# Shaping a minibinder for NADH-quinone oxidoreductase subunit C

The target is bacterial NADH-quinone oxidoreductase subunit C.

Target sequence: MTSEEIYNILQTKFGDKILGFESELPVESYIVADPMAIKDICLYLRNDENLKFDTLMCLSGVDDANGEKSKDEEDMDVITGGTLSVYYNLDSIELGHKINLKVSTPREDPKVESVESVWKCADWHEREVFDMFGTVFLNHPDLRRILMPEDWEAGYPLRKDYKNPEFYQGMKIPY

Starting binder sequence: SEDEELKRIGIYKIEYYAYLLKELYGESEKMKEVTKTAEEYLKKAEKSNGRTALYYMMMFYQKFLN

Backbone model:
Amino acid sequence: MTSEEIYNILQTKFGDKILGFESELPVESYIVADPMAIKDICLYLRNDENLKFDTLMCLSGVDDANGEKSKDEEDMDVITGGTLSVYYNLDSIELGHKINLKVSTPREDPKVESVESVWKCADWHEREVFDMFGTVFLNHPDLRRILMPEDWEAGYPLRKDYKNPEFYQGMKIPY
Amino acid sequence: SEDEELKRIGIYKIEYYAYLLKELYGESEKMKEVTKTAEEYLKKAEKSNGRTALYYMMMFYQKFLN
């Protein structure tokens, strides 16, 4: 089954929770979904007899950096508004087809339903995205940082306006 | 184990981000740098533990997608 066929199925099933189908060569196509419906969509994709998406290949964050660029009171670069996105690469090993999903969230309130209950390996992927971008995965069983220390006050290292700190707990960081 | 899962994530995401950049930039001079760095970081990540593999993924993203 092709990605466009699956998009049409999802659009019929979920209506306005399927926001679009982005398919510009040479970039892979992806189905854009509502971040608050992603869990229900993924459950349907996994369980439906004609879809059987049994495998989450990868779950990745991206800073779209499509907000307003300005300076703060300390003349440091800041991005206000716009979106952070999460990408899902899904495979049906049983049926031999693949799709990609995308959700986008407001930069200042980045909330997505967790898919950990759909594919258990999403646990670690979602923690990585939380750690790197600050995206909150709702109903994740143990959402906490995985690479950075819990008290990493510099913020989220993969955001476009992230500033590498000189010091951590009073000690100079050797970059 | 946790270490094995973190390593798999780090390696897979370096490959995935490099793939996205290739689809976007094609055969550009920047893409030659991307490919060379990806190959270097993947070799280091495969010889490392899971947290170190994630660190290489973070550095790759910061260098080319930030």

Every structure and every judgment about binding here comes from prediction, and none has been measured.

## Helix 1 and helix 3 against the target's loops and strands

What happens when E23W puts a bulky ring on the binder's helix 1? The replacement is predicted to be harmful. Binder E23 rests against V27 in a target loop, whereas the tryptophan variant cannot be placed reliably on the target. The ring may be too large for this spot, but without a dependable structure that remains a guess.

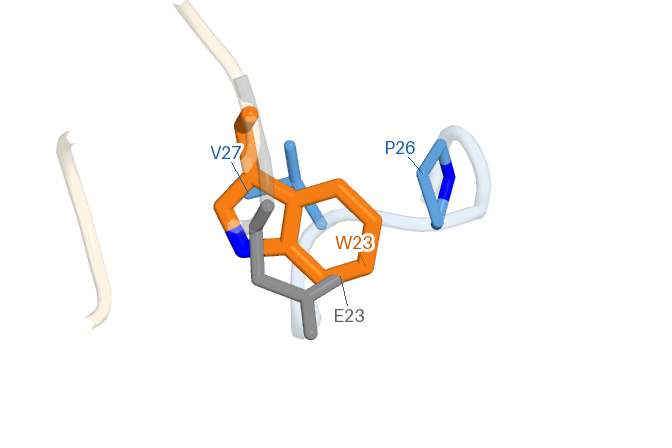
E23W beside target P26 and V27, with the old side chain in gray, the new one in orange and target residues in blue. In every panel, a dashed line is a polar contact in that particular model; some don't hold up in repeat predictions, and the text doesn't count them.

How does Q62Y, on helix 3, fare? Predicted affinity decreases. Binder Q62 hydrogen-bonds to the backbone of target P157 and touches target L158. Tyrosine may be unable to reproduce that amide's fit, although the variant's position is too uncertain to tell. The starting design stays in place.

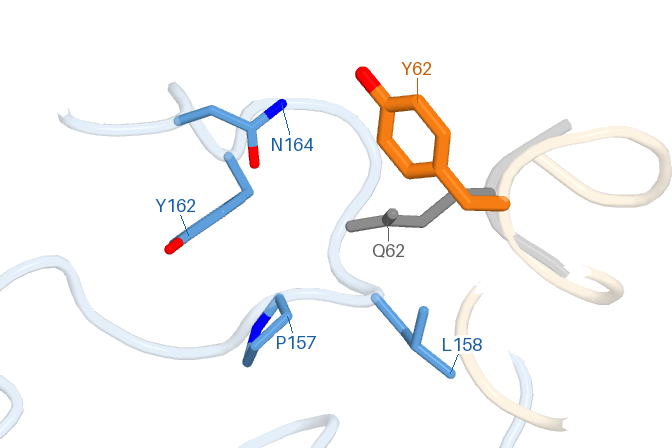
Q62Y with target P157, L158, Y162 and N164.

What does Y12R do on helix 1? It is predicted to boost binding. Binder Y12 lies against target strand residues M57 and C58, while arginine hydrogen-bonds to the backbone of that M57. Elsewhere, binder R51 gains contact with target L147. A long, flexible hydrogen-bond donor seems to suit this stretch of backbone better than a ring does, and the variant becomes the best design so far.

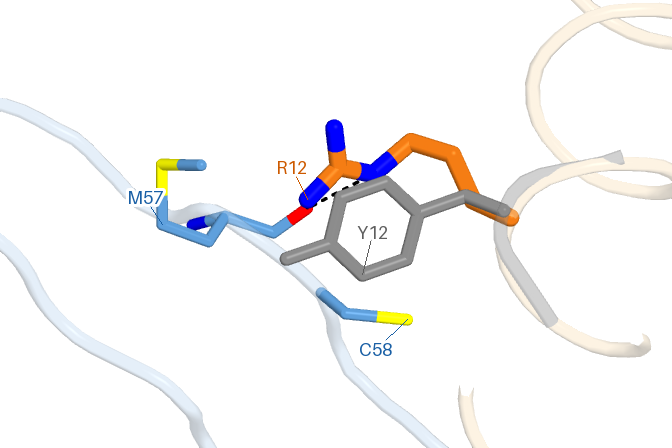
Y12R next to target M57 and C58.

How does the smaller, polar side chain of Y17N compare? It is strongly disfavored by the calculation. Binder Y17, on helix 1, covers target S60 and hydrogen-bonds to the backbone of target G61. With asparagine, no trustworthy arrangement of the complex emerges. Its amide can form hydrogen bonds, but is probably too short to reach the same strand, so Y17 stays.

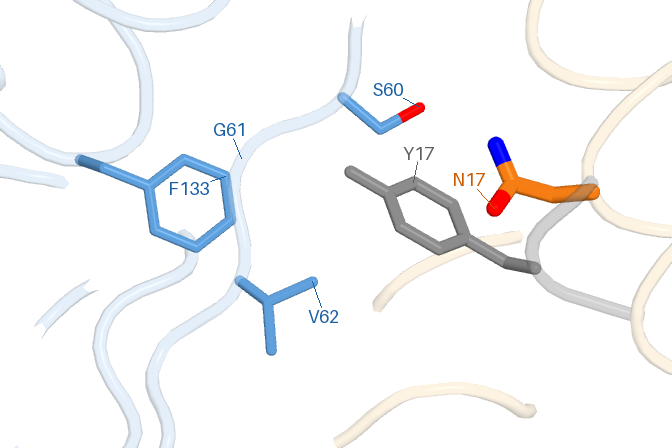
Y17N near target S60, G61, V62 and F133.

What follows when Y61I puts a branched aliphatic side chain on helix 3? The modelled interface deteriorates sharply. Binder Y61 nestles against target F133 and L158 and hydrogen-bonds to the backbone of target D63. The variant has no reliable placement and is set aside. Isoleucine offers neither a ring nor a hydroxyl, so this result alone cannot say which matters more.

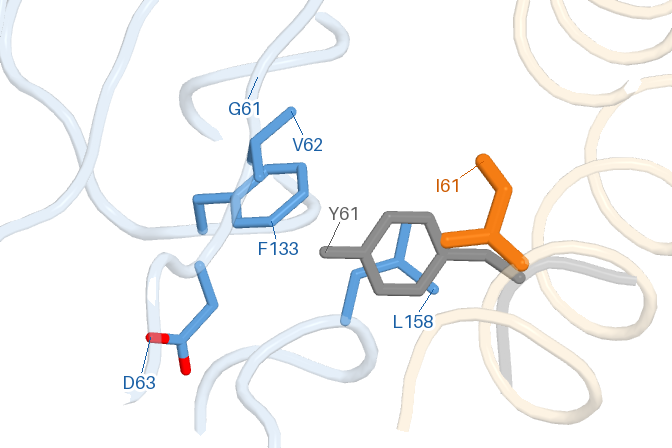
Y61I among target D63, F133 and L158.

## The target's helical patch and its neighbors

Does I9M change how helix 1 fares against the target? Yes, predicted affinity increases. Binder I9 and its replacement both touch target W124, H125 and E128, so the contacts alone do not explain the gain. An unbranched, flexible methionine may settle more comfortably on this helical surface. M9 is carried forward with R12.

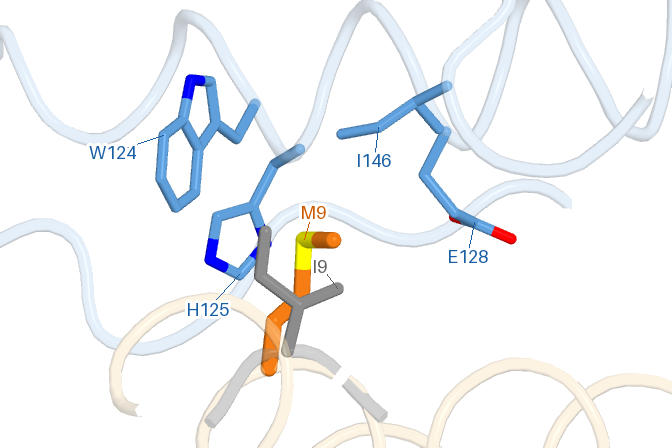
I9M against target W124, H125, E128 and I146.

What about a larger aromatic on helix 3, as in Y61W? This is predicted to be very harmful. Binder Y61 combines nonpolar contact at target F133 and L158 with a bond to the target D63 backbone, while the tryptophan variant yields no convincing complex. An indole is wider and holds its donor in a different place, which plausibly spoils that combination. Tyrosine is retained.

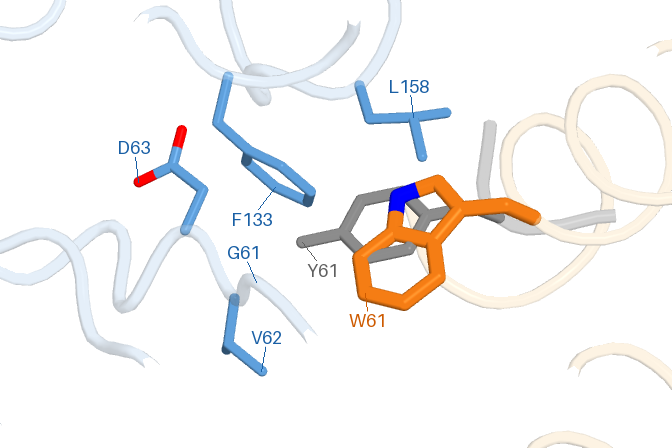
Y61W with target G61, V62, D63, F133 and L158.

How does K13R, which keeps a positive charge on helix 1, turn out? It is predicted to diminish binding greatly. Binder K13 runs past target C58 and H125, hydrogen-bonds to the backbone of target L59 and forms a salt bridge with target E128. Where the arginine variant would sit is unclear. The site seems to need lysine's compact tip as well as its charge, and K13 remains.

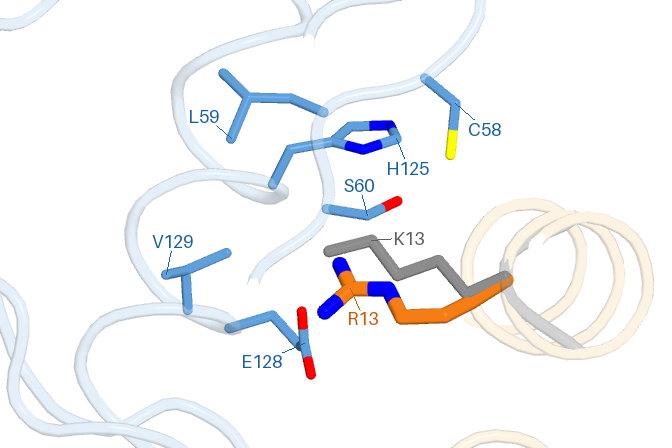
K13R, with the variant overlaid on the earlier design's pose, near target C58, L59, H125 and E128.

What is the effect of trading a helix 1 ring for leucine in Y16L? Predicted affinity decreases steeply. Binder Y16 lies across target strand residues S60, Y87 and N89 and hydrogen-bonds to target Y30. The leucine variant cannot be positioned with confidence and is dropped. A flat ring may cover these strands in a way that a shorter, branched side chain cannot.

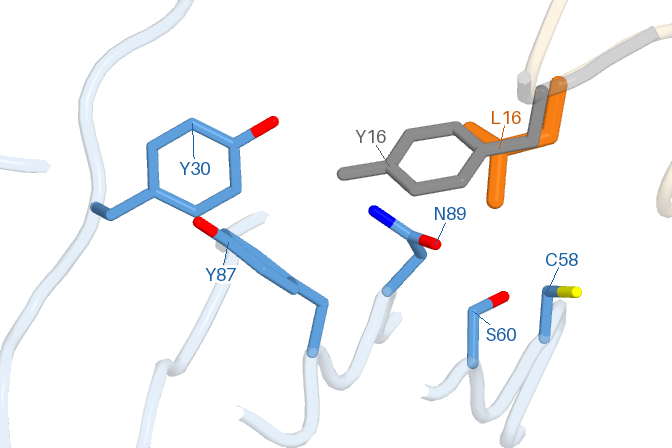
Y16L facing target Y30, S60, Y87 and N89.

How does helix 3 respond to M58I? The calculation disfavors it. Binder M58 reaches target M132, L147, P157 and L158, and isoleucine keeps only M132 and L147. Its shorter reach is a likely cost in this design, even though binder Y19 picks up contact with target V27. The best design so far keeps methionine.

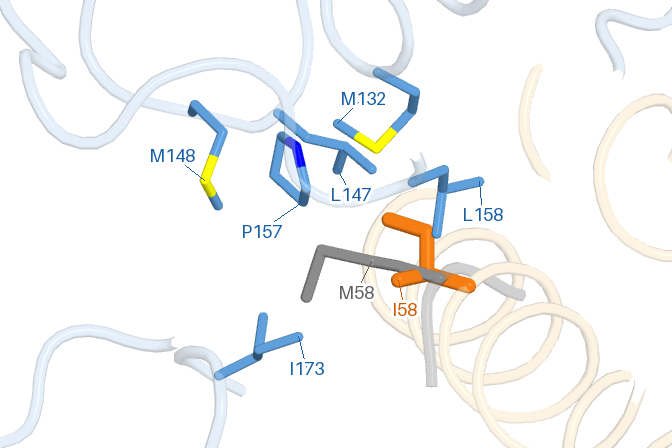
M58I amid target M132, L147, P157 and L158.

What does the extra bulk of L6F bring to the early part of helix 1? The modelled interface deteriorates. Both leucine and phenylalanine touch target W124 and I146, so the ring finds no new partner, and binder R51 loses its contact with target L147. The larger side chain may disturb the neighboring fit. L6 is kept.

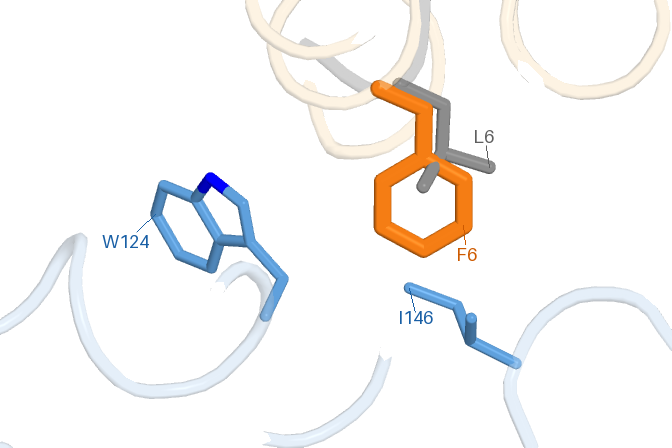
L6F alongside target W124 and I146.

## The strand face and the surfaces flanking it

What happens when Y16F removes just a hydroxyl from helix 1? The replacement is predicted to be helpful. Binder F16 still meets target S60 and Y87, giving up the hydrogen bond to target Y30 and the contact with N89. Binder R12 also comes to rest against target M57. Taken with Y16L, this suggests that the ring is the valuable part and the hydroxyl is dispensable. F16 joins the best design so far.

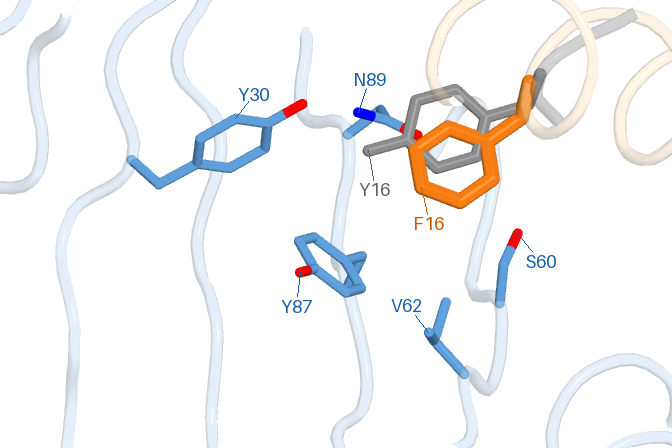
Y16F with target Y30, S60, V62, Y87 and N89.

How does Y19R, which adds a positive charge farther along helix 1, compare? The modelled interface improves. Binder Y19 simply leans on target E28, whereas arginine forms a salt bridge with this acidic loop residue. The charge pairing probably explains the gain, which comes despite binder M58 losing touch with target P157. R19 is carried forward.

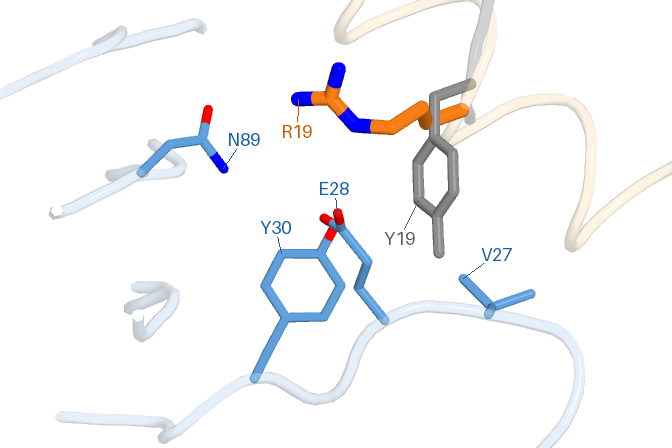
Y19R near target V27, E28, Y30 and N89.

And what does arginine do opposite the target's helix, in M9R? It is predicted to diminish binding severely. Binder M9 touches target W124, H125 and E128. Arginine keeps W124 and H125, reaches target C121, and hydrogen-bonds to H125 and the C121 backbone. Binder M58 regains target P157, but binder K13 loses a bond to the target H125 backbone and binder L20 parts from target V62. The new bonds may not repay the cost of partly burying a charge close to binder K13, so M9 stays.

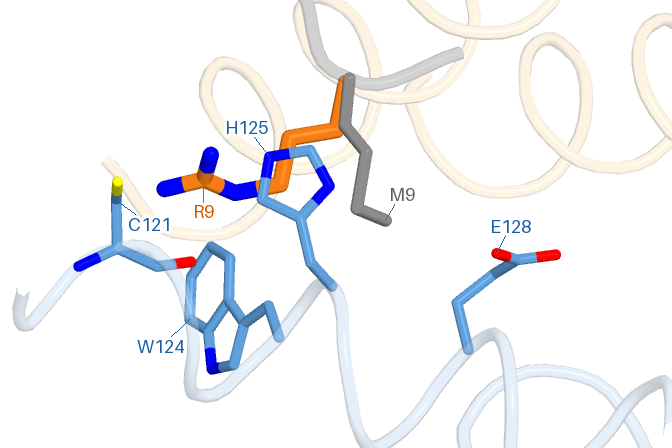
M9R beside target C121, W124, H125 and E128.

What comes of removing the hydroxyl on helix 3 with Y61F? Predicted affinity decreases markedly. Phenylalanine preserves the contacts with target F133 and L158 but cannot bond to the target D63 backbone. A backbone bond to target K160 shifts from binder N66 to L65, and binder K13 loses its bond to the target H125 backbone. Since isoleucine and tryptophan also fare badly, this position appears to need a hydroxyl held just where tyrosine holds it. Y61 remains.

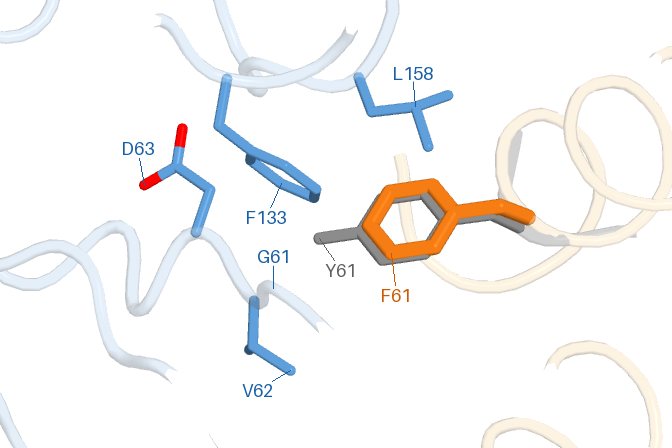
Y61F next to target D63, F133 and L158.

How does a smaller, polar ring serve helix 1 in Y17H? It is predicted to be highly harmful. Binder Y17 contacts target S60 and bonds to the G61 backbone, while histidine only grazes target S60, G61 and V62. Binder L20 also loses contact with V62. As with asparagine, insufficient reach is the likely problem, and tyrosine is kept.

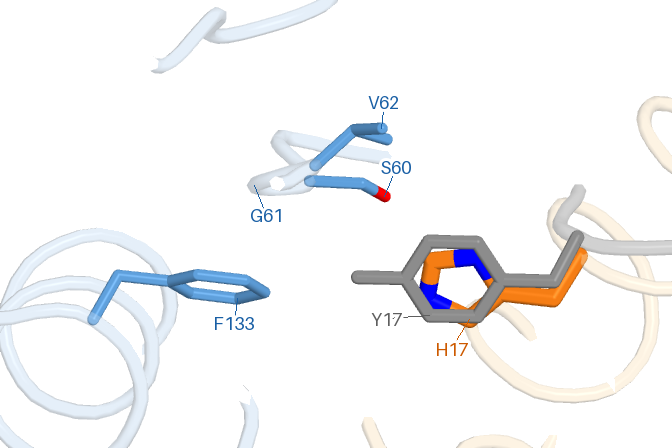
Y17H opposite target S60, G61, V62 and F133.

## The target loops on either side

What does M58I do now that the binder carries F16 and R19? It is predicted to be harmless, with no clear gain either. Here binder M58 touches target M132 and L158. Isoleucine exchanges L158 for target L147, and binder Q62 loses its bond to the target P157 backbone. Methionine no longer reaches P157 in this design, so there may be less to lose than before. M58 is retained.

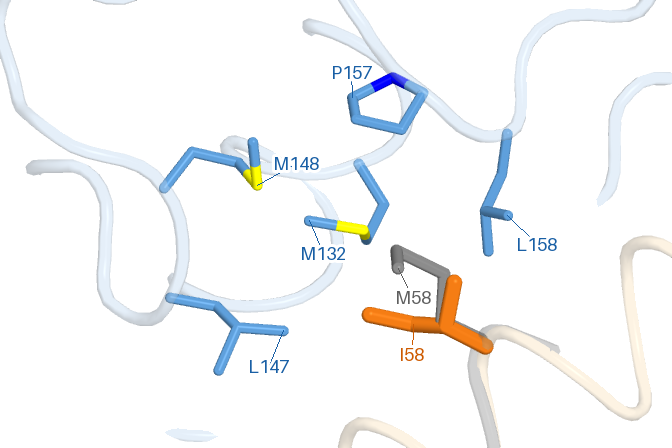
M58I with target M132, L147, M148, P157 and L158.

What results when E23N puts a short, neutral amide on helix 1? The calculation favors it. Binder E23 only touches target V27, while asparagine touches target L25 and V27 and hydrogen-bonds to target Y30 and the backbone of V27 and E28. Binder R19 also settles against target V27 and E28. Meanwhile, binder K13 and Q62 lose their bonds to the backbone of target H125 and P157, respectively, and binder M58 leaves target L158. A small amide seems to match this loop better than glutamate or tryptophan, and removing a negative charge near target E28 may help. N23 is kept.

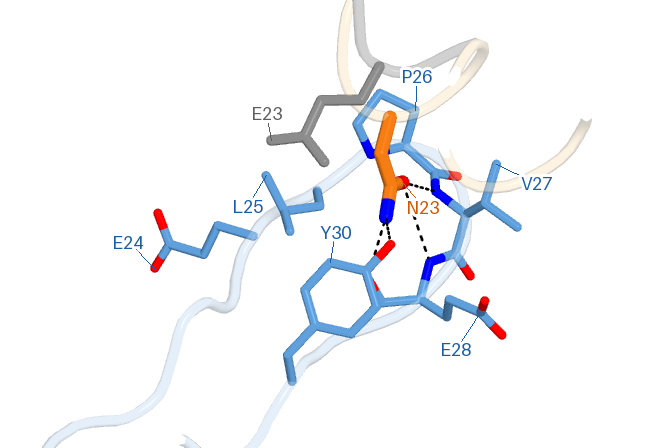
E23N beside target L25, V27, E28 and Y30.

## What this target wants from a binder

The best design overall carries I9M/Y12R/Y16F/Y19R/E23N. It is strongly favored over the start by the calculation, and its interface is predicted with confidence.

Final binder sequence: SEDEELKRMGIRKIEFYARLLKNLYGESEKMKEVTKTAEEYLKKAEKSNGRTALYYMMMFYQKFLN

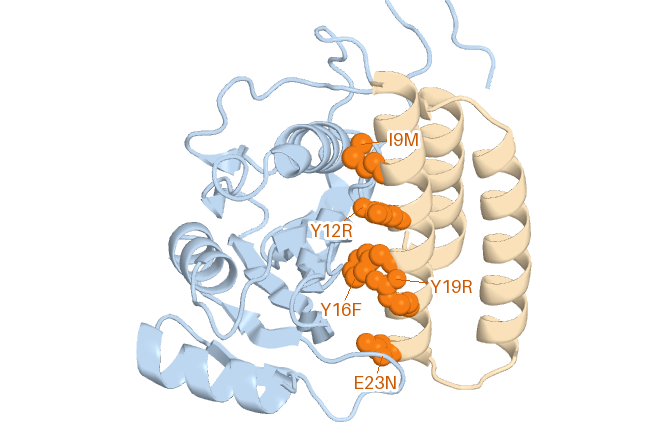
The whole final complex, with the target in pale blue, the binder in pale orange and side chains that differ from the start as orange spheres.

The predictions favor a binder anchored by side chains that reach the target's strand backbone: K13 to target L59, Y17 to target G61 and Y61 to target D63, with K13 also pairing with target E128. Even close substitutes are strongly disfavored, including arginine at 13, histidine at 17 and phenylalanine or tryptophan at 61.

Around these anchors, the predictions prefer nonpolar side chains of the proper shape: methionine at binder position 9 against target W124 and H125, phenylalanine at 16 over target S60 and Y87, and leucine at 6. Methionine is the safer choice at 58, where isoleucine's effect depends on the rest of the design. Toward the edges, they favor polar partners: binder R12 for the target M57 backbone, R19 for target E28 and N23 for the loop around target V27.

They weigh against arginine at binder position 9, loss of the ring at 16, shorter side chains at 17 and 61, and the bulky aromatics tried at 6, 23 and 62.